# Reading a nanobody interface on a Trichoderma CHAD domain-containing protein

The surface covered by this nanobody was built mostly from helices, with a run of acidic side chains beside a patch of aliphatic and aromatic ones. It belonged to a CHAD domain-containing protein from Trichoderma, of which the sequence here may be a single domain.

Target sequence: MSTQPTAAALTDRFSRAYAVLRQKRLVYLREASALQRQTEDPWLVSRGLREVAYELVRVSERLLHLRELMRDCRVDCGVLGEDMESLTLEIEDDFVRLMREAGEVSRGRGAGTQVHHFFWFYGHA

Starting nanobody: QVQLVESGGGLVQAGGSLRLSCAASGADASRILMTWFRQAPGKEREFVAAVTSRSGITTYLPSVKGRFTISRDNAKNTVYLQMSSLKPEDTAVYYCGGVPLLQLLFFFKFPYWGQGTQVTVSS

In silico complex, binder last:
């Protein structure tokens, strides 16, 4: 008797892993919105927005690993693969927007926070 | 593998305009976050502007916001930097840089850089 997972069973497992990652993005975006509504200290808002942006990049990394696992298992789920690609591009937009907002929020206070902290580090890394 | 080639630099008087171009080619060229940096002699390289690949979300160095515009033509895999109201302090070598979003977590060096294009703004 074979205990090897079927292609359908693997596709289902990958679809559920994708759904978890998609939900994580939504939760992080709500957290960012809550920070902007509830927090009056611009420095704390700016730091929180940057932290959310970095967590979203971790979601994108997990999406890449999931796609690599799908390829290694020779599971070709064209629609799922397209959905993962679309989500990765949405996260790119989210990341840049949140980093811009973090810079804008802190700019008028002279808080000592580097505007565009990510891009400064990126250029010197 | 991605290759980046800048063009459009030159000498211009203060108050003038220039348009820089960065053409990307290679297998991964459509999946990178495209940026402009600049470096003046004796100074650290500094971020100028970035644009996302899907929706064209932008961000700018505060000192150039309102004067510089970054844009992206995905059909040509080309990113532009329209510079206006140029000042002598904008004098620098301008570099196009690119990074896959996923390398952001590891803080890798920029894996893809162009050769740079000189912009000189005379007073």
């Amino acid at each position: 008797m074979s205990t090897q997972p079927t292609a359908a069973a693997l596709t289902d497992r990958f679809s559920r892993a994708y759904a978890v990652l998609r939900q994580k993005r939504l939760v992080y975006l709500r957290e960012a919105s809550a920070l902007q509504r509830q927090t009056e200290d611009p420095w704390l808002v700016s730091r929180g927005l940057r932290e959310v942006a970095y967590e979203l990049v971790r979601v994108s990394e997990r999406l890449l690993h999931l796609r690599e696992l799908m390829r290694d298992c020779r599971v070709d789920c064209g629609v799922l693969g397209e959905d993962m690609e679309s989500l990765t591009l949405e996260i790119e937009d989210d990341f840049v927007r949140l980093m811009r907002e973090a810079g804008e929020v802190s700019r008028g206070r002279g808080a000592g926070t580097q505007v565009h902290h990510f891009f400064w580090f990126y250029g010197h890394a | 593998q991605v290759q980046l080639v800048e063009s459009g630099g030159g000498l211009v008087q203060a108050g003038g305009s220039l348009r820089l171009s960065c053409a990307a080619s290679g297998a991964d060229a459509s999946r990178i976050l495209m940026t402009w940096f600049r470096q003046a002699p004796g100074k650290e390289r500094e971020f100028v502007a970035a644009v996302t690949s899907r929706s064209g979300i932008t961000t700018y160095l505060p000192s150039v916001k309102g004067r510089f515009t970054i844009s992206r033509d995905n059909a040509k895999n080309t990113v532009y930097l329209q510079m206006s109201s140029l000042k002598p302090e904008d004098t620098a070598v301008y570099y196009c840089g690119g990074v896959p979003l996923l390398q952001l977590l590891f803080f890798f060096k920029f894996p893809y850089w162009g050769q740079g294009t000189q912009v000189t703004v005379s007073s």

Residues are numbered sequentially along each chain, not by an antibody scheme. At the start, the binder's CDR1 and CDR2 loops lay along the target helix bearing Glu85, Glu90, Glu92 and Asp93, while CDR3 leucines reached target Val57, Leu64, Phe95 and Phe118.

All structures and effects came from comparing computed models, and none was measured. Each trial mutated the baseline, meaning the best design up to that point.

## 1. Leu104 to Met and Phe110 to Tyr

Mutating Leu104 to Met and Phe110 to Tyr, both in CDR3, left predicted binding about the same. Met104 kept the leucine's contacts with target Val57 and Phe95 but lost Phe118. In a shifted pose, Tyr110 and binder Trp113 picked up target Gly123. Gains and losses may have cancelled, and the starting design remained the baseline.

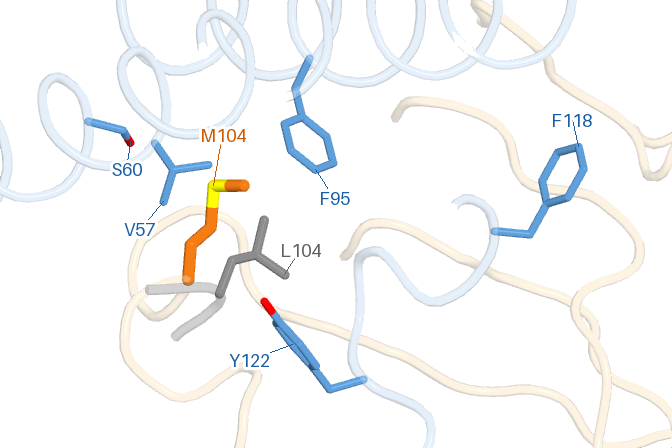
Leu104 to Met near target Val57, Phe95 and Phe118, with the old side chain gray, the new one orange and target residues blue. In every panel, a dashed line is a polar contact in that particular model; the text follows the consensus of the predictions, so the two can differ.

## 2. Arg54 to Ser

With Arg54 changed to Ser in CDR2, the nanobody was predicted to bind more weakly. The arginine had hydrogen-bonded to target Ser86, lain against Leu89 and formed a salt bridge with Glu90. Serine kept only the Leu89 contact, and the pose moved. A short, neutral side chain probably could not replace a long, positive one on this acidic stretch, so Arg54 stayed.

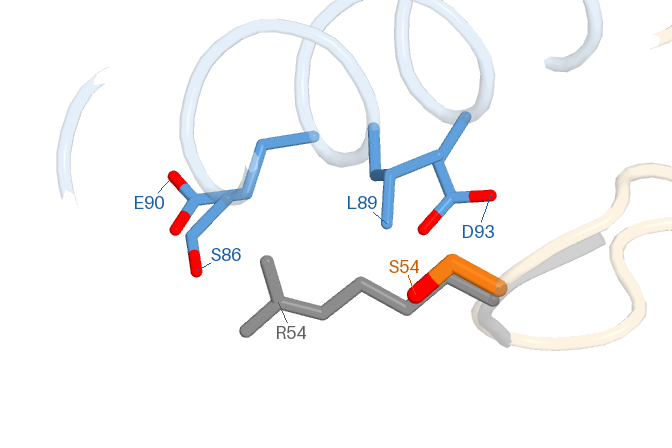
Arg54 to Ser beside target Ser86, Leu89, Glu90 and Asp93.

## 3. Ser53 to Ala and Ile57 to Val

Two CDR2 mutations, Ser53 to Ala and Ile57 to Val, gave a design predicted to bind more tightly. Ala53 gave up a side-chain hydrogen bond to target Glu92 but kept the backbone one. Val57 touched target Asp93, Val96 and Arg97, just as isoleucine had.

The binder also resettled, bringing its Glu44, Leu101 and Trp113 against target Trp120, Phe95 and Gly123, respectively. The benefit may have come from this new seating, though the trial could not separate the two mutations. Both entered the baseline.

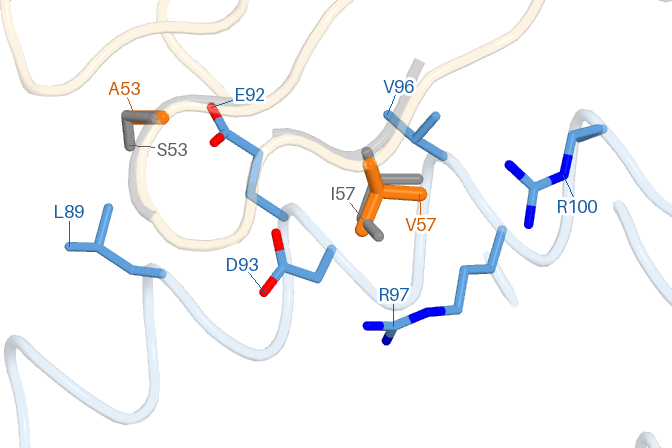
Ser53 to Ala and Ile57 to Val, with target Glu92, Asp93, Val96 and Arg97.

## 4. Ala53 to Ile, Leu102 to Arg and Phe108 to Leu

Combining Ala53 to Ile in CDR2 with Leu102 to Arg and Phe108 to Leu in CDR3 weakened predicted binding. Ile53 added contact with target Leu89, but Arg102 only grazed Leu64, forming no salt bridge with Glu61, which the leucine had touched. Position 108 moved from target Tyr122 to Phe119 and Trp120, while binder Phe37, Glu44 and Phe47 lost contacts with that pair. Displacing these framework residues may have been the cost. None of the mutations was kept.

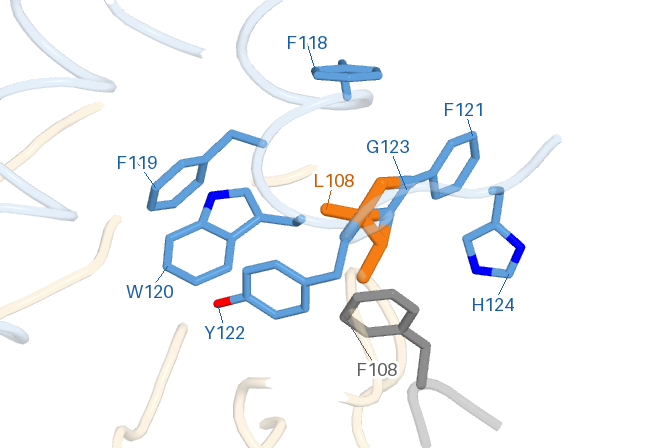
Phe108 to Leu near target Phe119, Trp120 and Tyr122, with the old binder superimposed on the new pose.

## 5. Thr52 to Lys

The CDR2 variant Thr52 to Lys was predicted to bind much more weakly and was dropped. Threonine had nestled against target Glu92, Asp93 and Val96, hydrogen-bonding to Asp93. The variant could not be placed reliably, so its contacts were unknown. Although lysine's charge would suit the acids nearby, it was plausibly too long for this close-fitting site.

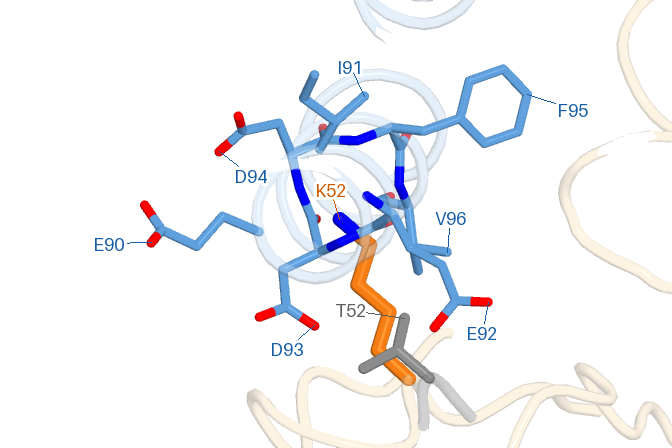
Thr52 to Lys, with the variant overlaid on the earlier pose near target Glu92, Asp93 and Val96.

## 6. Val57 to Ile

Returning Val57 to Ile in CDR2 made no appreciable difference to predicted binding. Both side chains branch at the beta carbon, and both rested on target Asp93, Val96 and Arg97. Because this undid half of trial 3 without a penalty, it pointed to Ser53 to Ala as the likelier source of that gain. The baseline kept Val57.

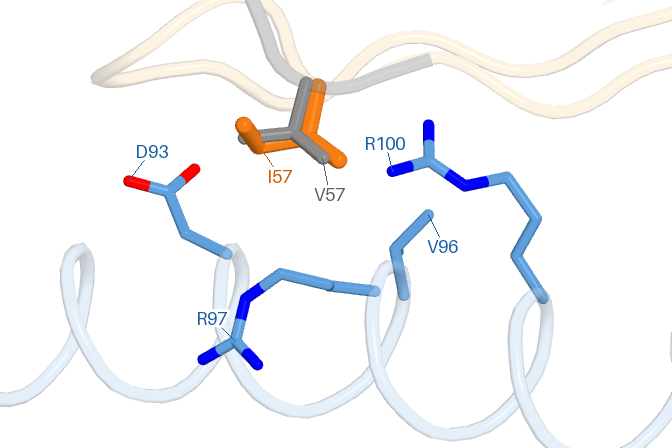
Val57 to Ile beside target Asp93, Val96, Arg97 and Arg100.

## 7. Pro100 to Arg

After mutation of Pro100 to Arg in CDR3, the binder was predicted to bind more tightly. Proline had made no consistent contact, whereas arginine formed salt bridges with target Glu85 and Glu92. The backbone of binder Leu101 also gained a hydrogen bond to Glu92. Placing a positive charge within reach of both acids probably explained the improvement, and removing proline may have let the loop adjust. Arg100 joined the baseline.

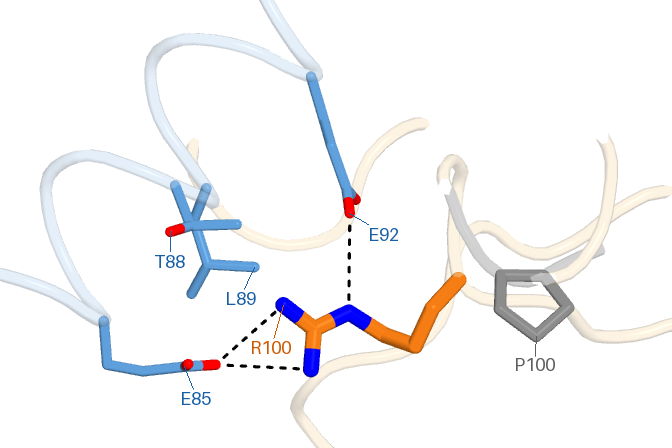
Pro100 to Arg with target Glu85, Thr88, Leu89 and Glu92.

## 8. Val57 to Leu

Changing Val57 to Leu in CDR2 produced a design expected to bind more weakly. Leucine still touched target Asp93 but lost Val96 and Arg97, and nearby binder Thr59 traded target Val96 for Val115. Leucine branches one carbon farther out than valine or isoleucine, so shape seemed to matter here more than hydrophobicity. Val57 was retained.

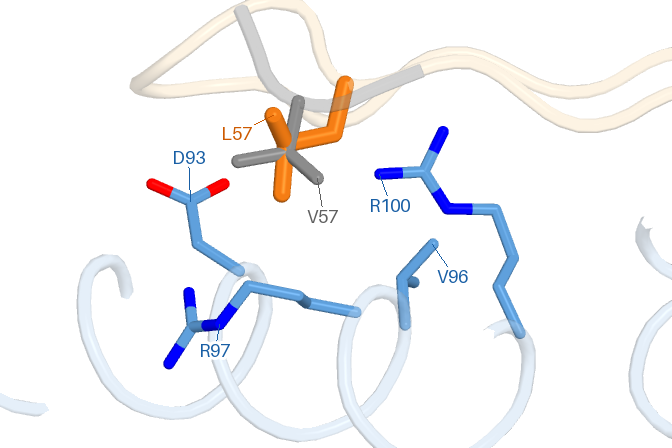
Val57 to Leu beside target Asp93, Val96, Arg97 and Arg100.

## 9. Ala50 to Tyr, Val57 to Leu and Leu102 to Ile

Ala50 to Tyr and Val57 to Leu in CDR2, together with Leu102 to Ile in CDR3, made predicted binding far weaker. Tyr50 reached target Glu92 and Phe119, where alanine had no lasting contact, and this time Leu57 kept valine's partners. However, the pose changed, and position 102 left target Ser60, Glu61 and Leu64 for Arg67. Binder Thr59 lost target Val96 and Arg100, and binder Lys65 lost its salt bridge to Glu104.

The bulky tyrosine might have levered the binder aside, but no single mutation could be blamed. All were discarded.

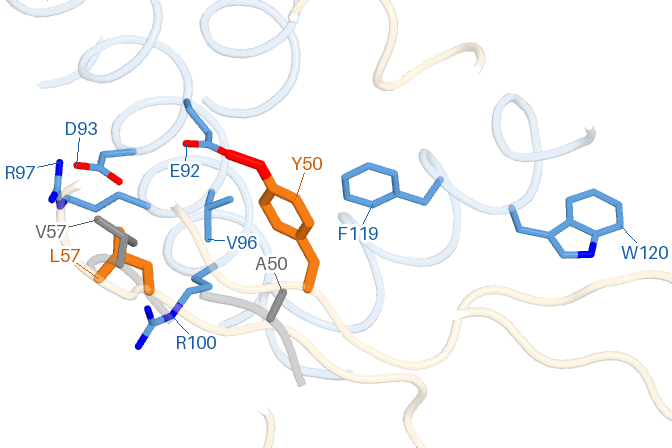
Ala50 to Tyr and Val57 to Leu among target Glu92, Asp93, Val96, Arg97 and Phe119.

## 10. Val57 to Ile and Phe108 to Leu

A design carrying Val57 to Ile in CDR2 and Phe108 to Leu in CDR3 was predicted to bind about as tightly as the baseline. Ile57 preserved the contacts with target Asp93, Val96 and Arg97, and Leu108 met target Tyr122 as phenylalanine had. Position 108 apparently did not need an aromatic ring. The baseline was unchanged.

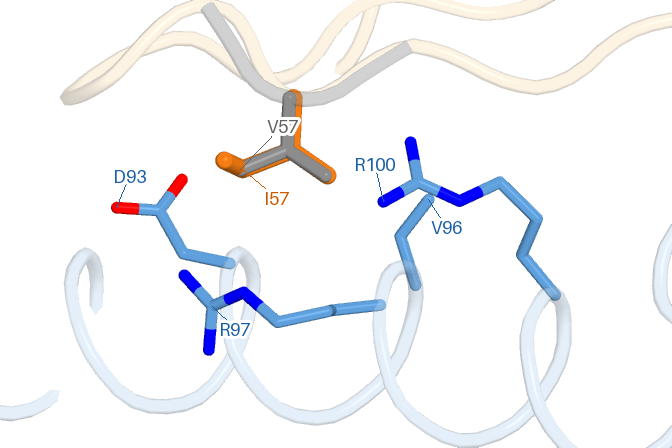
Val57 to Ile with target Asp93, Val96, Arg97 and Arg100.

## 11. Arg54 to Ser, Ser55 to Gly and Phe108 to Gly

With Arg54 to Ser and Ser55 to Gly in CDR2, plus Phe108 to Gly in CDR3, predicted binding held roughly level. Position 54 lost target Ser86, Leu89 and Glu90 but hydrogen-bonded to Asp93, which position 55 released. Gly108 only brushed target Tyr122. Around target Glu92, binder Leu33, Thr52 and Ala53 gained contacts, while binder Arg100 and Leu101 lost polar ones.

This rearrangement may have offset the penalty seen in trial 2, suggesting that the value of Arg54 depended on context. The mutations were not adopted.

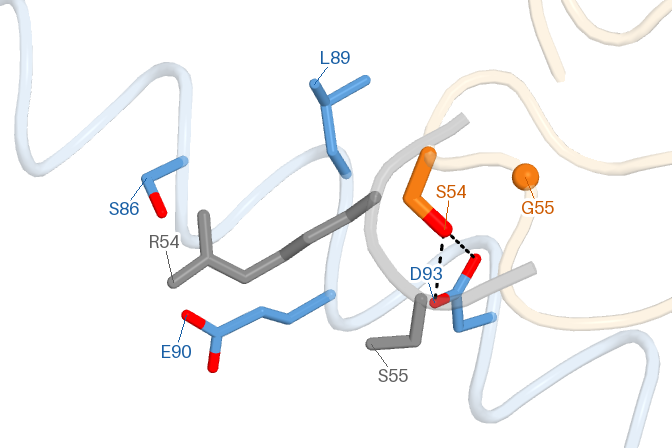
Arg54 to Ser and Ser55 to Gly near target Ser86, Leu89, Glu90 and Asp93.

## 12. Leu33 to Phe

Enlarging Leu33 to Phe in CDR1 gave a nanobody predicted to bind more weakly. Leucine had only skimmed target Val96, while phenylalanine pressed against Glu92, Val96 and Phe119. The added contacts did not explain the loss, although a ring might have crowded the charged Glu92. Leu33 stayed.

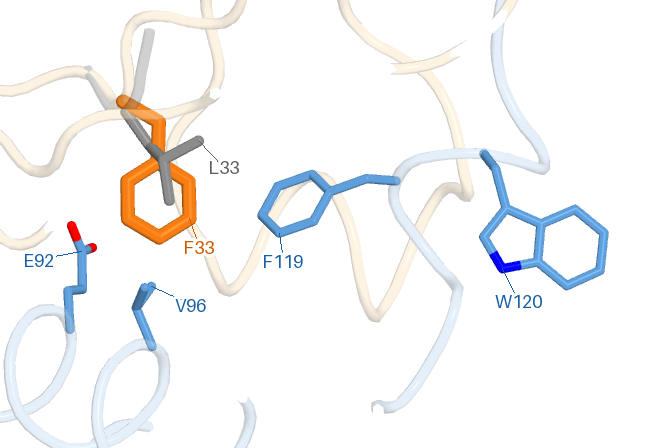
Leu33 to Phe with target Glu92, Val96, Phe119 and Trp120.

## 13. Val99 to Thr, Phe106 to Lys and Phe108 to Gly

When CDR3 received Val99 to Thr, Phe106 to Lys and Phe108 to Gly, the design was predicted to bind more tightly. Position 99 had no stable target contact before or after, position 106 let go of target Glu61, and Gly108 scarcely reached Tyr122. The new interaction was a hydrogen bond from binder Arg100 to target Thr88.

The mutated residues' own contacts did not account for the gain, which may have reflected a change in loop conformation. All three mutations were carried forward.

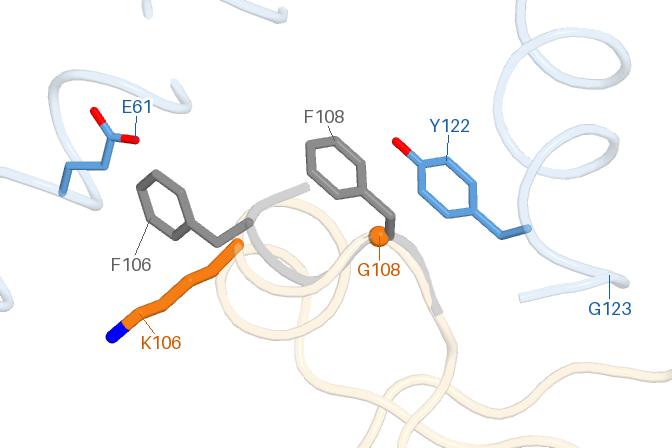
Phe106 to Lys and Phe108 to Gly near target Glu61, Tyr122 and Gly123.

## 14. Arg31 to Met, Leu101 to Ala and Phe110 to Ile

Arg31 to Met in CDR1, with Leu101 to Ala and Phe110 to Ile in CDR3, yielded a variant predicted to bind far more weakly. Met31 lost the salt bridge to target Glu85 and the contact with Leu89, while Ala101 lost Glu92 and Phe95. Ile110 exchanged packing against target Phe119 and Tyr122 for a backbone hydrogen bond with Tyr122. In the altered pose, binder Arg100 also parted from Glu85.

Losing charge pairing and hydrophobic packing together probably caused the drop, and the baseline stood.

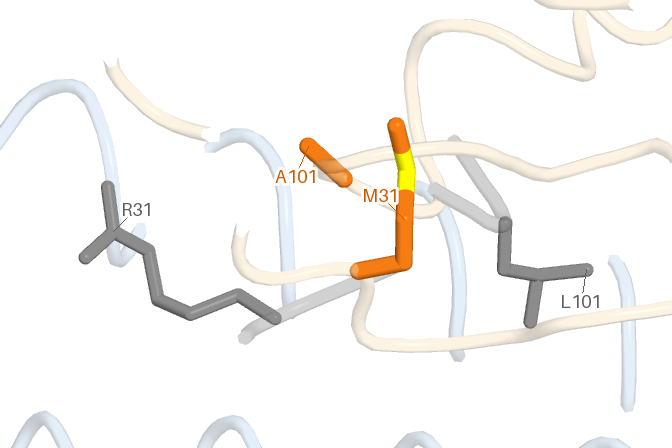
Arg31 to Met and Leu101 to Ala, with the old binder superimposed on the new pose and no target residues drawn.

## 15. Leu33 to Trp, Val57 to Ile and Leu102 to Val

With one mutation in each CDR, Leu33 to Trp, Val57 to Ile and Leu102 to Val, the binder was expected to bind much more weakly. Trp33 extended beyond target Phe119 to Glu92, Phe95 and Val96, hydrogen-bonding to Glu92. Ile57 kept the same partners, Val102 fell short of target Leu64, and binder Arg100 lost its bond to Thr88.

Since Ile57 had been tolerated before, bulk at 33 or shortening at 102 was the likelier cause. The variant was set aside.

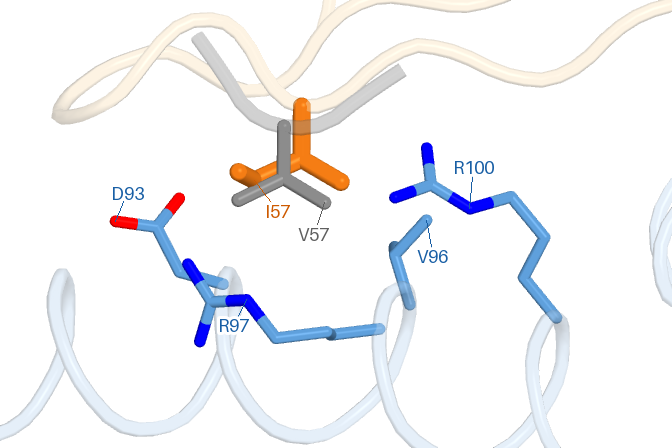
Val57 to Ile alongside target Asp93, Val96, Arg97 and Arg100.

## The resulting design

The best design came from trial 13 and was predicted to bind far more tightly than the start, with a confidently modelled interface. It carried Ser53 to Ala, Ile57 to Val, Val99 to Thr, Pro100 to Arg, Phe106 to Lys and Phe108 to Gly.

Final nanobody: QVQLVESGGGLVQAGGSLRLSCAASGADASRILMTWFRQAPGKEREFVAAVTARSGVTTYLPSVKGRFTISRDNAKNTVYLQMSSLKPEDTAVYYCGGTRLLQLLKFGKFPYWGQGTQVTVSS

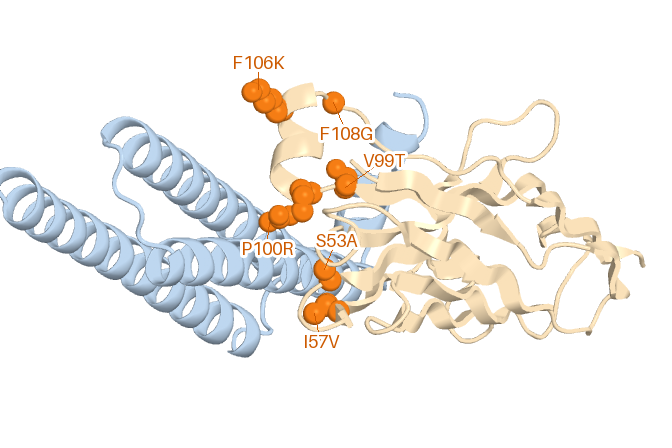
The whole final complex, with the target pale blue, the binder pale orange and side chains that differ from the start as orange spheres.

## What this target wants from a binder

The predictions favored long, positive side chains along the acidic helix: binder Arg31 at target Glu85, Arg54 at Glu90, and Arg100 between Glu85 and Glu92. Close against that helix, they favored small residues, with binder Thr52 and Ser55 bonding to target Asp93, alanine at 53, and valine or isoleucine at 57.

Hydrophobic residues carried much of the remaining interface. Binder Leu101 covered target Phe95, Leu102 met Leu64, and Leu104 and Leu105 lay against Phe118. Binder Phe37, Phe47 and Phe110 gathered around target Phe119. Aromatic rings at binder positions 106 and 108 appeared dispensable.

On the binder, the predictions disfavored lysine at 52, leucine at 57, a large aromatic at 33, and serine at 54 as a lone change. Every variant that replaced Arg31, Ala50, Leu101 or Leu102 also fared worse, though always alongside other mutations. Overall, the models favored complementary charge and a close fit over extra bulk, even when that bulk added contacts.